The target, a transcriptional regulator from the Bacteroidota/Chlorobiota group (possibly one domain of it): MRLKKFNIEYGKTIFKSFSDVSRIRILNILSKKKEVSISDLEMILNFTQTKTSRHIYYLKNSGLLNSKNEDQFIFYSLREEALDIIDQIFEFLDKDDQLKKDLETYDTMYSNRELAKNKIELKTWK

The starting binder, a 114-residue nanobody: QVQLVESGGGLVQAEGSLRLSCLVSGDPSDYLYMGWYRQAPGKQREFVARIFESGDITYADSVRGRFTISKDNSKKTLYLQMGSLQPEDTAVYYCRLRDSRSYWGQGTQVTVSS

This is the structural model for those sequences.
Amino acid sequence: MRLKKFNIEYGKTIFKSFSDVSRIRILNILSKKKEVSISDLEMILNFTQTKTSRHIYYLKNSGLLNSKNEDQFIFYSLREEALDIIDQIFEFLDKDDQLKKDLETYDTMYSNRELAKNKIELKTWK
Amino acid sequence: QVQLVESGGGLVQAEGSLRLSCLVSGDPSDYLYMGWYRQAPGKQREFVARIFESGDITYADSVRGRFTISKDNSKKTLYLQMGSLQPEDTAVYYCRLRDSRSYWGQGTQVTVSS
Repeated sequence: MRLKKFNIEYGKTIFKSFSDVSRIRILNILSKKKEVSISDLEMILNFTQTKTSRHIYYLKNSGLLNSKNEDQFIFYSLREEALDIIDQIFEFLDKDDQLKKDLETYDTMYSNRELAKNKIELKTWK
Repeated sequence: QVQLVESGGGLVQAEGSLRLSCLVSGDPSDYLYMGWYRQAPGKQREFVARIFESGDITYADSVRGRFTISKDNSKKTLYLQMGSLQPEDTAVYYCRLRDSRSYWGQGTQVTVSS
């Protein structure tokens, strides 16, 4: 399903996506970083693969995510039509300590070259 | 502290080109993304283009292939190169910078005549 208009169904999908703390934490990262892999989310959020996959597929089947393949990784990003609404919600939530910690963990892992995007960059060096 | 000033709008004929600029004052070094939005009369403000701090870029479907977003860090300026302009592109164009909150410019008018 693709969300192309602001209507009741679009609003319902947004509210349902925010009705789970694990999905809120995933959506926060996606609203502030262009894209992430499932393995990145496992490490950043300390989720199991099963939990991460379930929530990512929920969000994708809801029409909120794009995916792309690059090397052996699948990257997920928010669709542009959804990003601004979701980002506005996070302007209210950005003071939350867990959400701040999640982004700090992302930044730390990026600096330590532990994210999927880092591993792709390494393959182009030698 | 952070202020955004758009420029480069104006009147242009259909199929023409225009380049918008957004001068950023203050220190935007920790921003998440910058972008361009537009609002036509009687419509809601809509997304046009976004560039993330990482350099990744996204476009609205309606402008993909016609518009190009770019940034010149040395000039603290965000650009929107608009090509193949159509009357439907007529709007006030706004620059946005997102860090922990959103900063918006005052807008620049773009009018595309047929």

The site had two chemical faces. One was basic, where the target's K32 led from a helix into a loop carrying K33 and K34. The other was a helical stretch with acidic E80, D84, D87, E91 and D94 and hydrophobic L83. The starting nanobody met the lysines with L32 in CDR1 and F52, D56 and T58 in CDR2, while its R50, R96 and R98 formed salt bridges with the acids. Numbering is sequential along each chain, rather than by an antibody scheme.

All structures and binding effects here were model predictions, and experiments might show something different.

## Design 1: R98K

With R98K in CDR3, the nanobody was predicted to bind more weakly than the starting design, which remained the current lead. R98 had formed salt bridges with the target's D87, E91 and D94, despite lying near the like-charged K32. Lysine kept the charge but offered fewer hydrogen-bonding directions. The variant had no reliable pose, so its contacts could not explain the drop.

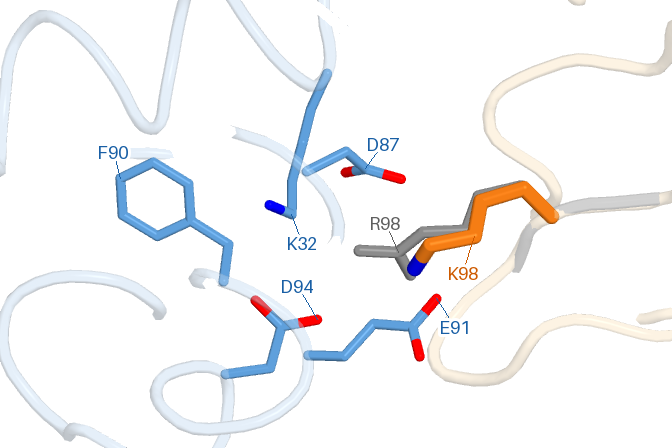
R98K laid onto the earlier pose near D87, E91 and D94, with the old side chain gray, the new one orange and target residues blue. These views use one predicted model apiece and draw its polar contacts as dashes; a bond that most other predictions lack is treated as absent in the text.

## Design 2: L32Q and Y33R

The CDR1 replacements L32Q and Y33R lowered predicted affinity and were dropped. The binder's L32 had rested against the target's K32, and Y33 had lain on L83 while hydrogen-bonding to D87. Losing nonpolar surface may have hurt, but the variant could not be placed with confidence, and neither replacement was tested alone.

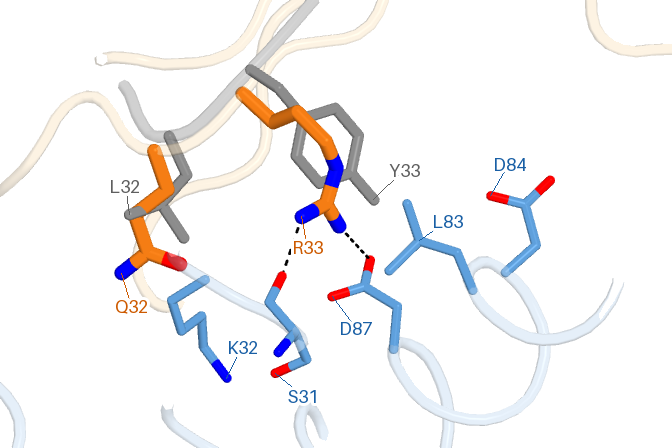
Y33R and L32Q near the target's S31, K32, L83 and D87.

## Design 3: Y33W and I57Y

Combining Y33W in CDR1 with I57Y in CDR2 increased predicted affinity, making this the current lead. W33 kept the L83 contact and traded the hydrogen bond to D87 for one to the target's S31 backbone. Y57 made a backbone hydrogen bond to K34, which I57 had only grazed.

The binder's R50 also reached the S31 backbone, though it and Y37 lost their hold on D84. The new bonds may have outweighed those losses, but the credit could not be divided between the replacements.

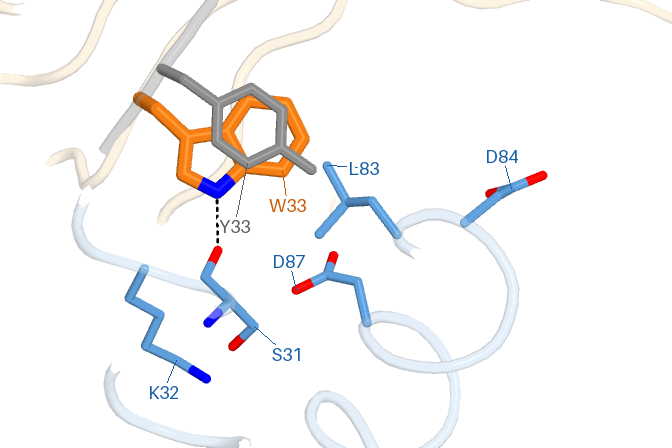
Y33W beside the target's S31, K32, L83 and D87.

## Design 4: R50L and S102A

With R50L and S102A, predicted affinity was far lower, and the lead was unchanged. R50 in CDR2 had bridged to the target's E80, bonded to the S31 backbone and lain against L83. S102 in CDR3 had hydrogen-bonded to E91. Neither new side chain could make polar contacts, a plausible cause, although no dependable pose emerged.

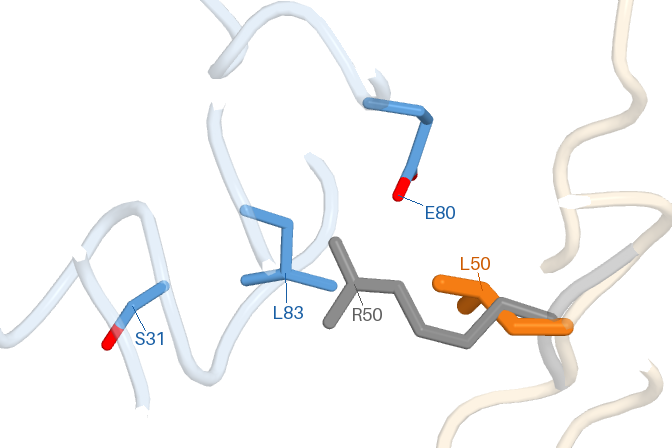
R50L laid onto the earlier pose beside the target's S31, E80 and L83.

## Design 5: R96T and R98I

The CDR3 pair R96T and R98I was predicted to bind much more weakly and was discarded. R96 had paired with the target's D84 and D87, and R98 with D87 and D94. The variant's placement was uncertain, but short, neutral side chains probably left this acidic surface without charge partners.

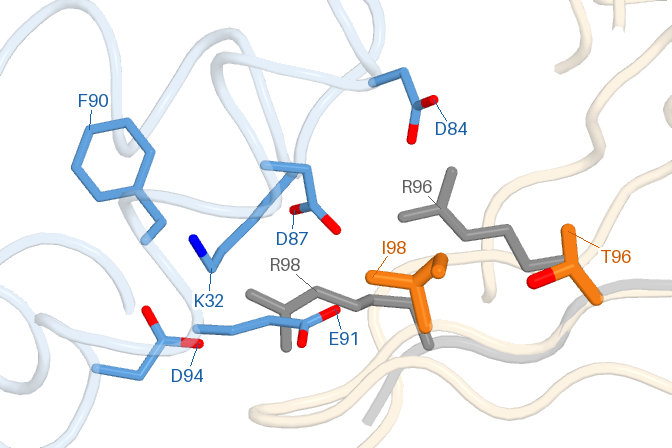
R98I and R96T laid onto the earlier pose near the target's D84, D87, E91 and D94.

## Design 6: S102T

S102T left predicted affinity about the same, so serine stayed. Threonine preserved the hydroxyl and the hydrogen bonding to the target's E91, including that through the backbone. Its extra methyl group apparently added little.

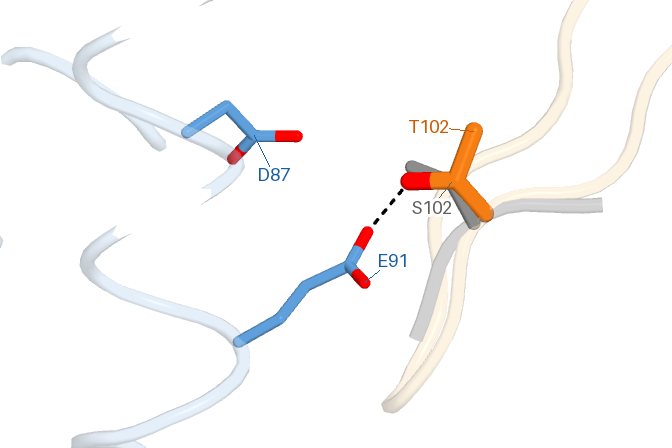
S102T near the target's D87 and E91.

## Design 7: R50S and R96E

Predicted affinity decreased sharply with R50S and R96E, and neither was kept. Serine removed the charge that had paired with the target's E80, while glutamate put a negative charge where R96 had met D84 and D87. Lost attraction and added repulsion were likely causes, though there was no trustworthy pose to confirm them.

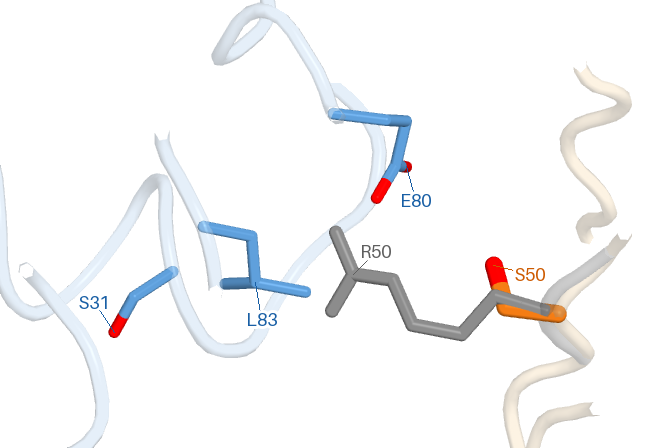
R50S laid onto the earlier pose beside the target's S31, E80 and L83.

## Design 8: L32Y

The nanobody carrying L32Y was predicted to bind more tightly and became the current lead. Leucine had packed only against the target's K32, whereas tyrosine also reached L103. The larger ring probably helped by covering both the lysine's hydrocarbon stem and that hydrophobic residue.

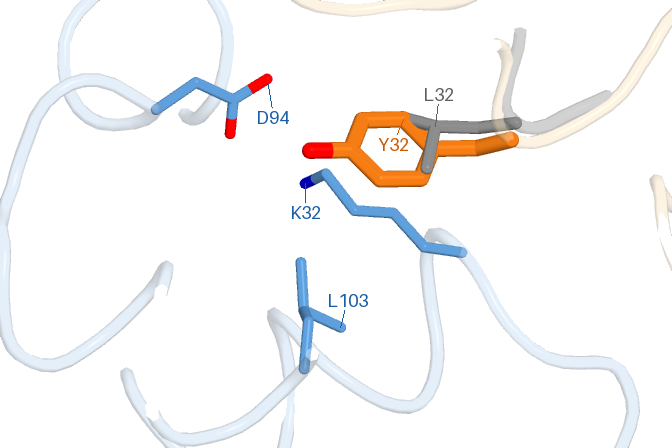
L32Y with the target's K32, D94 and L103.

## Design 9: R98K

On the current lead, R98K gave essentially unchanged predicted affinity and was not adopted. Arginine had bridged to the target's D87 and D94. Lysine bridged to D87 and E91, still packed against D87, and no longer sat close to K32. Given the drop in design 1, tolerance for lysine seemed to depend on the rest of the interface.

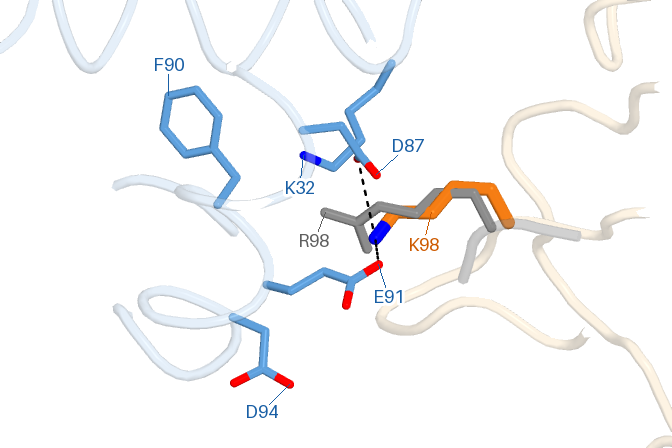
R98K among the target's K32, D87, E91 and D94.

## Design 10: F52Y and Y57T

Predicted affinity was higher with F52Y and Y57T in CDR2, and both went into the current lead. Like phenylalanine, Y52 lay against the target's K32, K33 and K34. T57 retained the backbone hydrogen bond to K34, which evidently did not require a ring. With the contacts unchanged, the source of the gain was unclear.

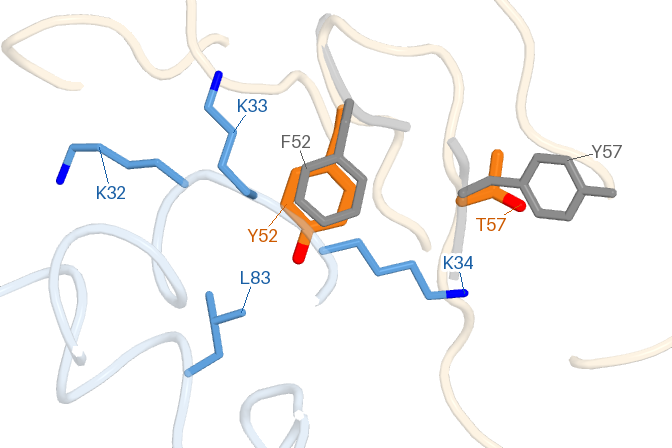
F52Y and Y57T near the target's K32, K33 and K34.

## Design 11: D56S and D99S

D56S and D99S together made no appreciable difference to predicted affinity, and the lead stood. S56 still packed against the target's K34 but lacked aspartate's salt bridge to K117. Position 99 only brushed D94 in either form. The binder's T57 lost its bond to K34, while T58 gained packing against E80. The K117 bridge thus looked dispensable, unless other changes compensated.

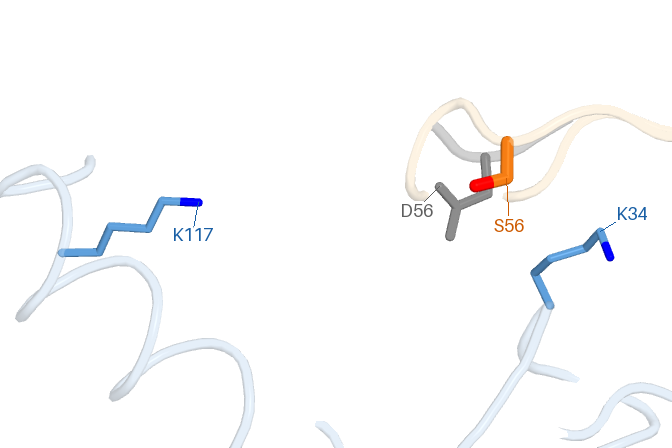
D56S beside the target's K34 and K117.

## Design 12: Y32T

Y32T decreased predicted affinity, so tyrosine was retained. Threonine still touched the target's K32 but fell short of L103. This mirrored design 8 and supported the idea that reaching L103 was what made tyrosine useful.

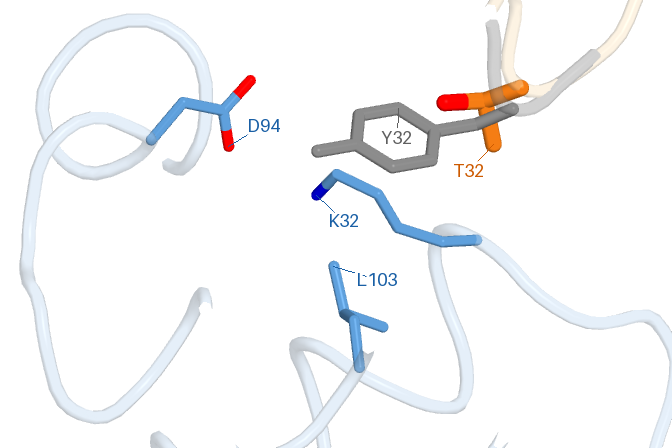
Y32T with the target's K32, D94 and L103.

## Design 13: Y52A

With Y52A alone, the nanobody was predicted to bind far more weakly, and the lead was kept. The ring had covered the target's K32, K33 and K34, while alanine scarcely reached K32.

Elsewhere, the binder's W33 lost its bond to the S31 backbone as R50 gained one. Framework residues Y37 and F47 stopped packing against D84 and E80, and the binder's D61 came near the like-charged E80. The ring therefore seemed to help seat the whole nanobody.

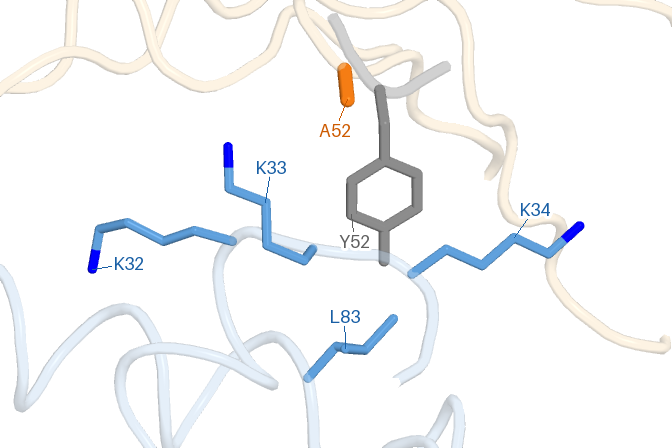
Y52A facing the target's K32, K33 and K34.

## Design 14: T58L and S102T

Predicted affinity was lower with T58L and S102T, and both were set aside. T58 had packed against the target's K34 and hydrogen-bonded to E80, but leucine, lacking a hydroxyl, only skimmed E80. The binder's Y37 and R50 also lost contacts with D84 that the current lead had regained. T102 kept the E91 bond and had been neutral on an earlier lead, making T58L the likelier cause.

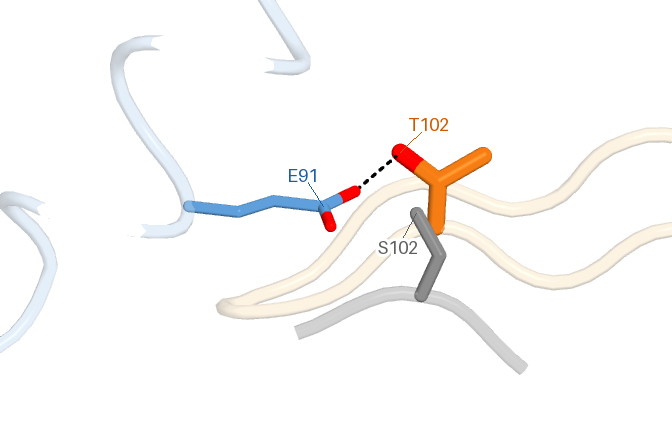
S102T beside the target's E91.

## Design 15: D56S and T58L

The combination of D56S and T58L was predicted to bind more weakly and was not carried forward. S56 lost the bridge to the target's K117 and hardly touched K34. L58 found L83 but gave up its K34 and E80 contacts. The binder's R50 gained a bridge to D87 and lost that to E80, Y37 left D84, and D61 approached E80. Suspicion again fell on T58L, although it was never tested alone.

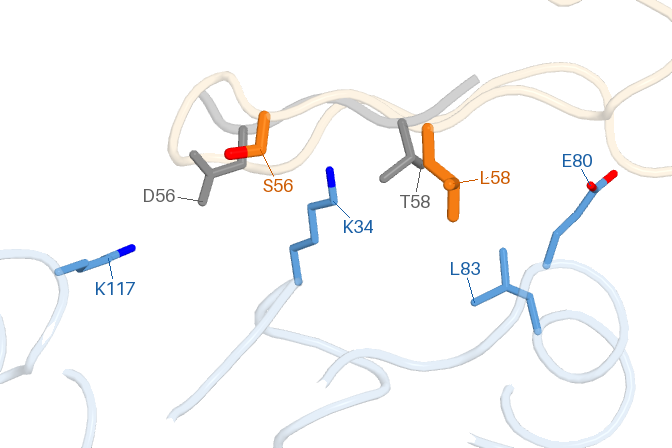
D56S and T58L near the target's K34, E80, L83 and K117.

## Design 16: E53D and S102T

Pairing E53D with S102T decreased predicted affinity, leaving the lead in place. E53 in CDR2 had made no consistent target contact, D53 just brushed K33, and T102 still bonded to E91. Farther away, R50 lost its bridge to the target's D84, and R96 and R98 lost theirs to E91. Those losses may have mattered, but how the replacements caused them was unclear.

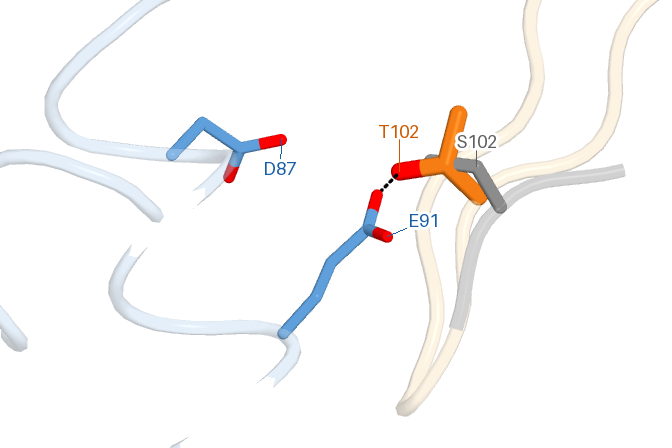
S102T near the target's D87 and E91.

## Design 17: W33H

With W33H, predicted affinity was lower, so tryptophan stayed. Histidine kept the hydrogen bond to the target's S31 backbone and added one to D87, while R50 lost its bridge to D84. Tyrosine had also bonded to D87, so that bond seemed no guarantee of improvement. Tryptophan's bulk may have suited the space better.

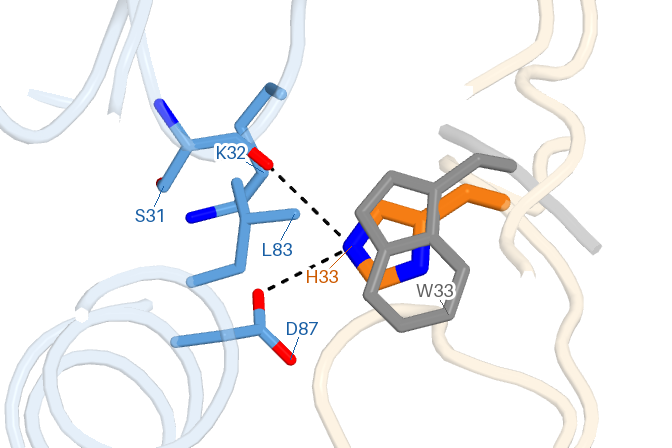
W33H beside the target's S31, K32, L83 and D87.

## Design 18: Y32P and D99L

The nanobody with Y32P and D99L was predicted to bind more weakly and did not replace the lead. Proline touched the target's K32 but missed L103, and could also have constrained CDR1. Position 99 remained at the fringe of D94. The resemblance to Y32T pointed to the missing ring, without excluding an effect of D99L.

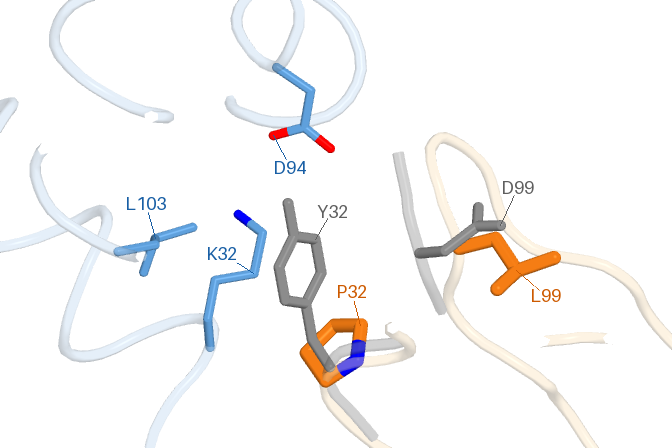
Y32P and D99L, shown with the target's K32, D94 and L103.

## What the predictions favored

The best design overall was design 10, which differed from the start by L32Y, Y33W, F52Y and I57T. Its predicted affinity was far higher, and its interface was modelled with confidence.

Its sequence: QVQLVESGGGLVQAEGSLRLSCLVSGDPSDYYWMGWYRQAPGKQREFVARIYESGDTTYADSVRGRFTISKDNSKKTLYLQMGSLQPEDTAVYYCRLRDSRSYWGQGTQVTVSS

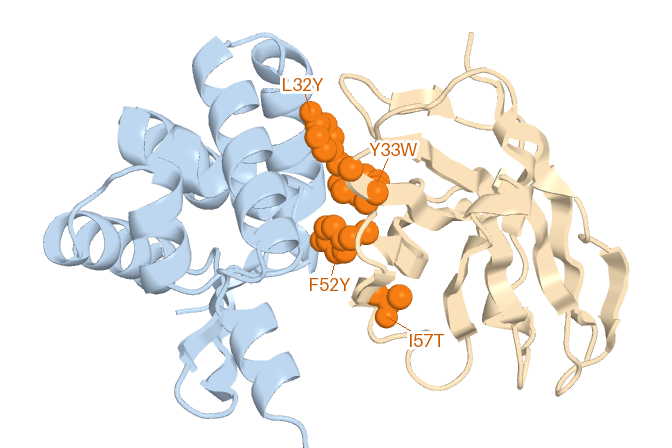
The whole final complex, with the target pale blue, the binder pale orange and side chains that differ from the start as orange spheres.

On the target's basic face, the predictions favored aromatic rings. The binder's Y52 covered K32 through K34, Y32 spanned K32 and L103, and W33 bonded to the S31 backbone. Position 57 contributed through its backbone, so threonine sufficed.

On the acidic face, they favored long, positive side chains: the binder's R50 against E80 and D84, R96 against D84, D87 and E91, and R98 against D87, E91 and D94. The evidence for R50 and R96 came from paired replacements, and lysine at 98 was tolerated in only one background. Small hydroxyl side chains suited the binder's position 58, facing E80, and 102, facing E91. Framework Y37 and F47 also met D84 and E80, but were never varied.

The changes to avoid, by these predictions, were shrinking the rings at 32, 33 or 52, putting leucine at 58, and removing or reversing the positive charges that faced the target's acids.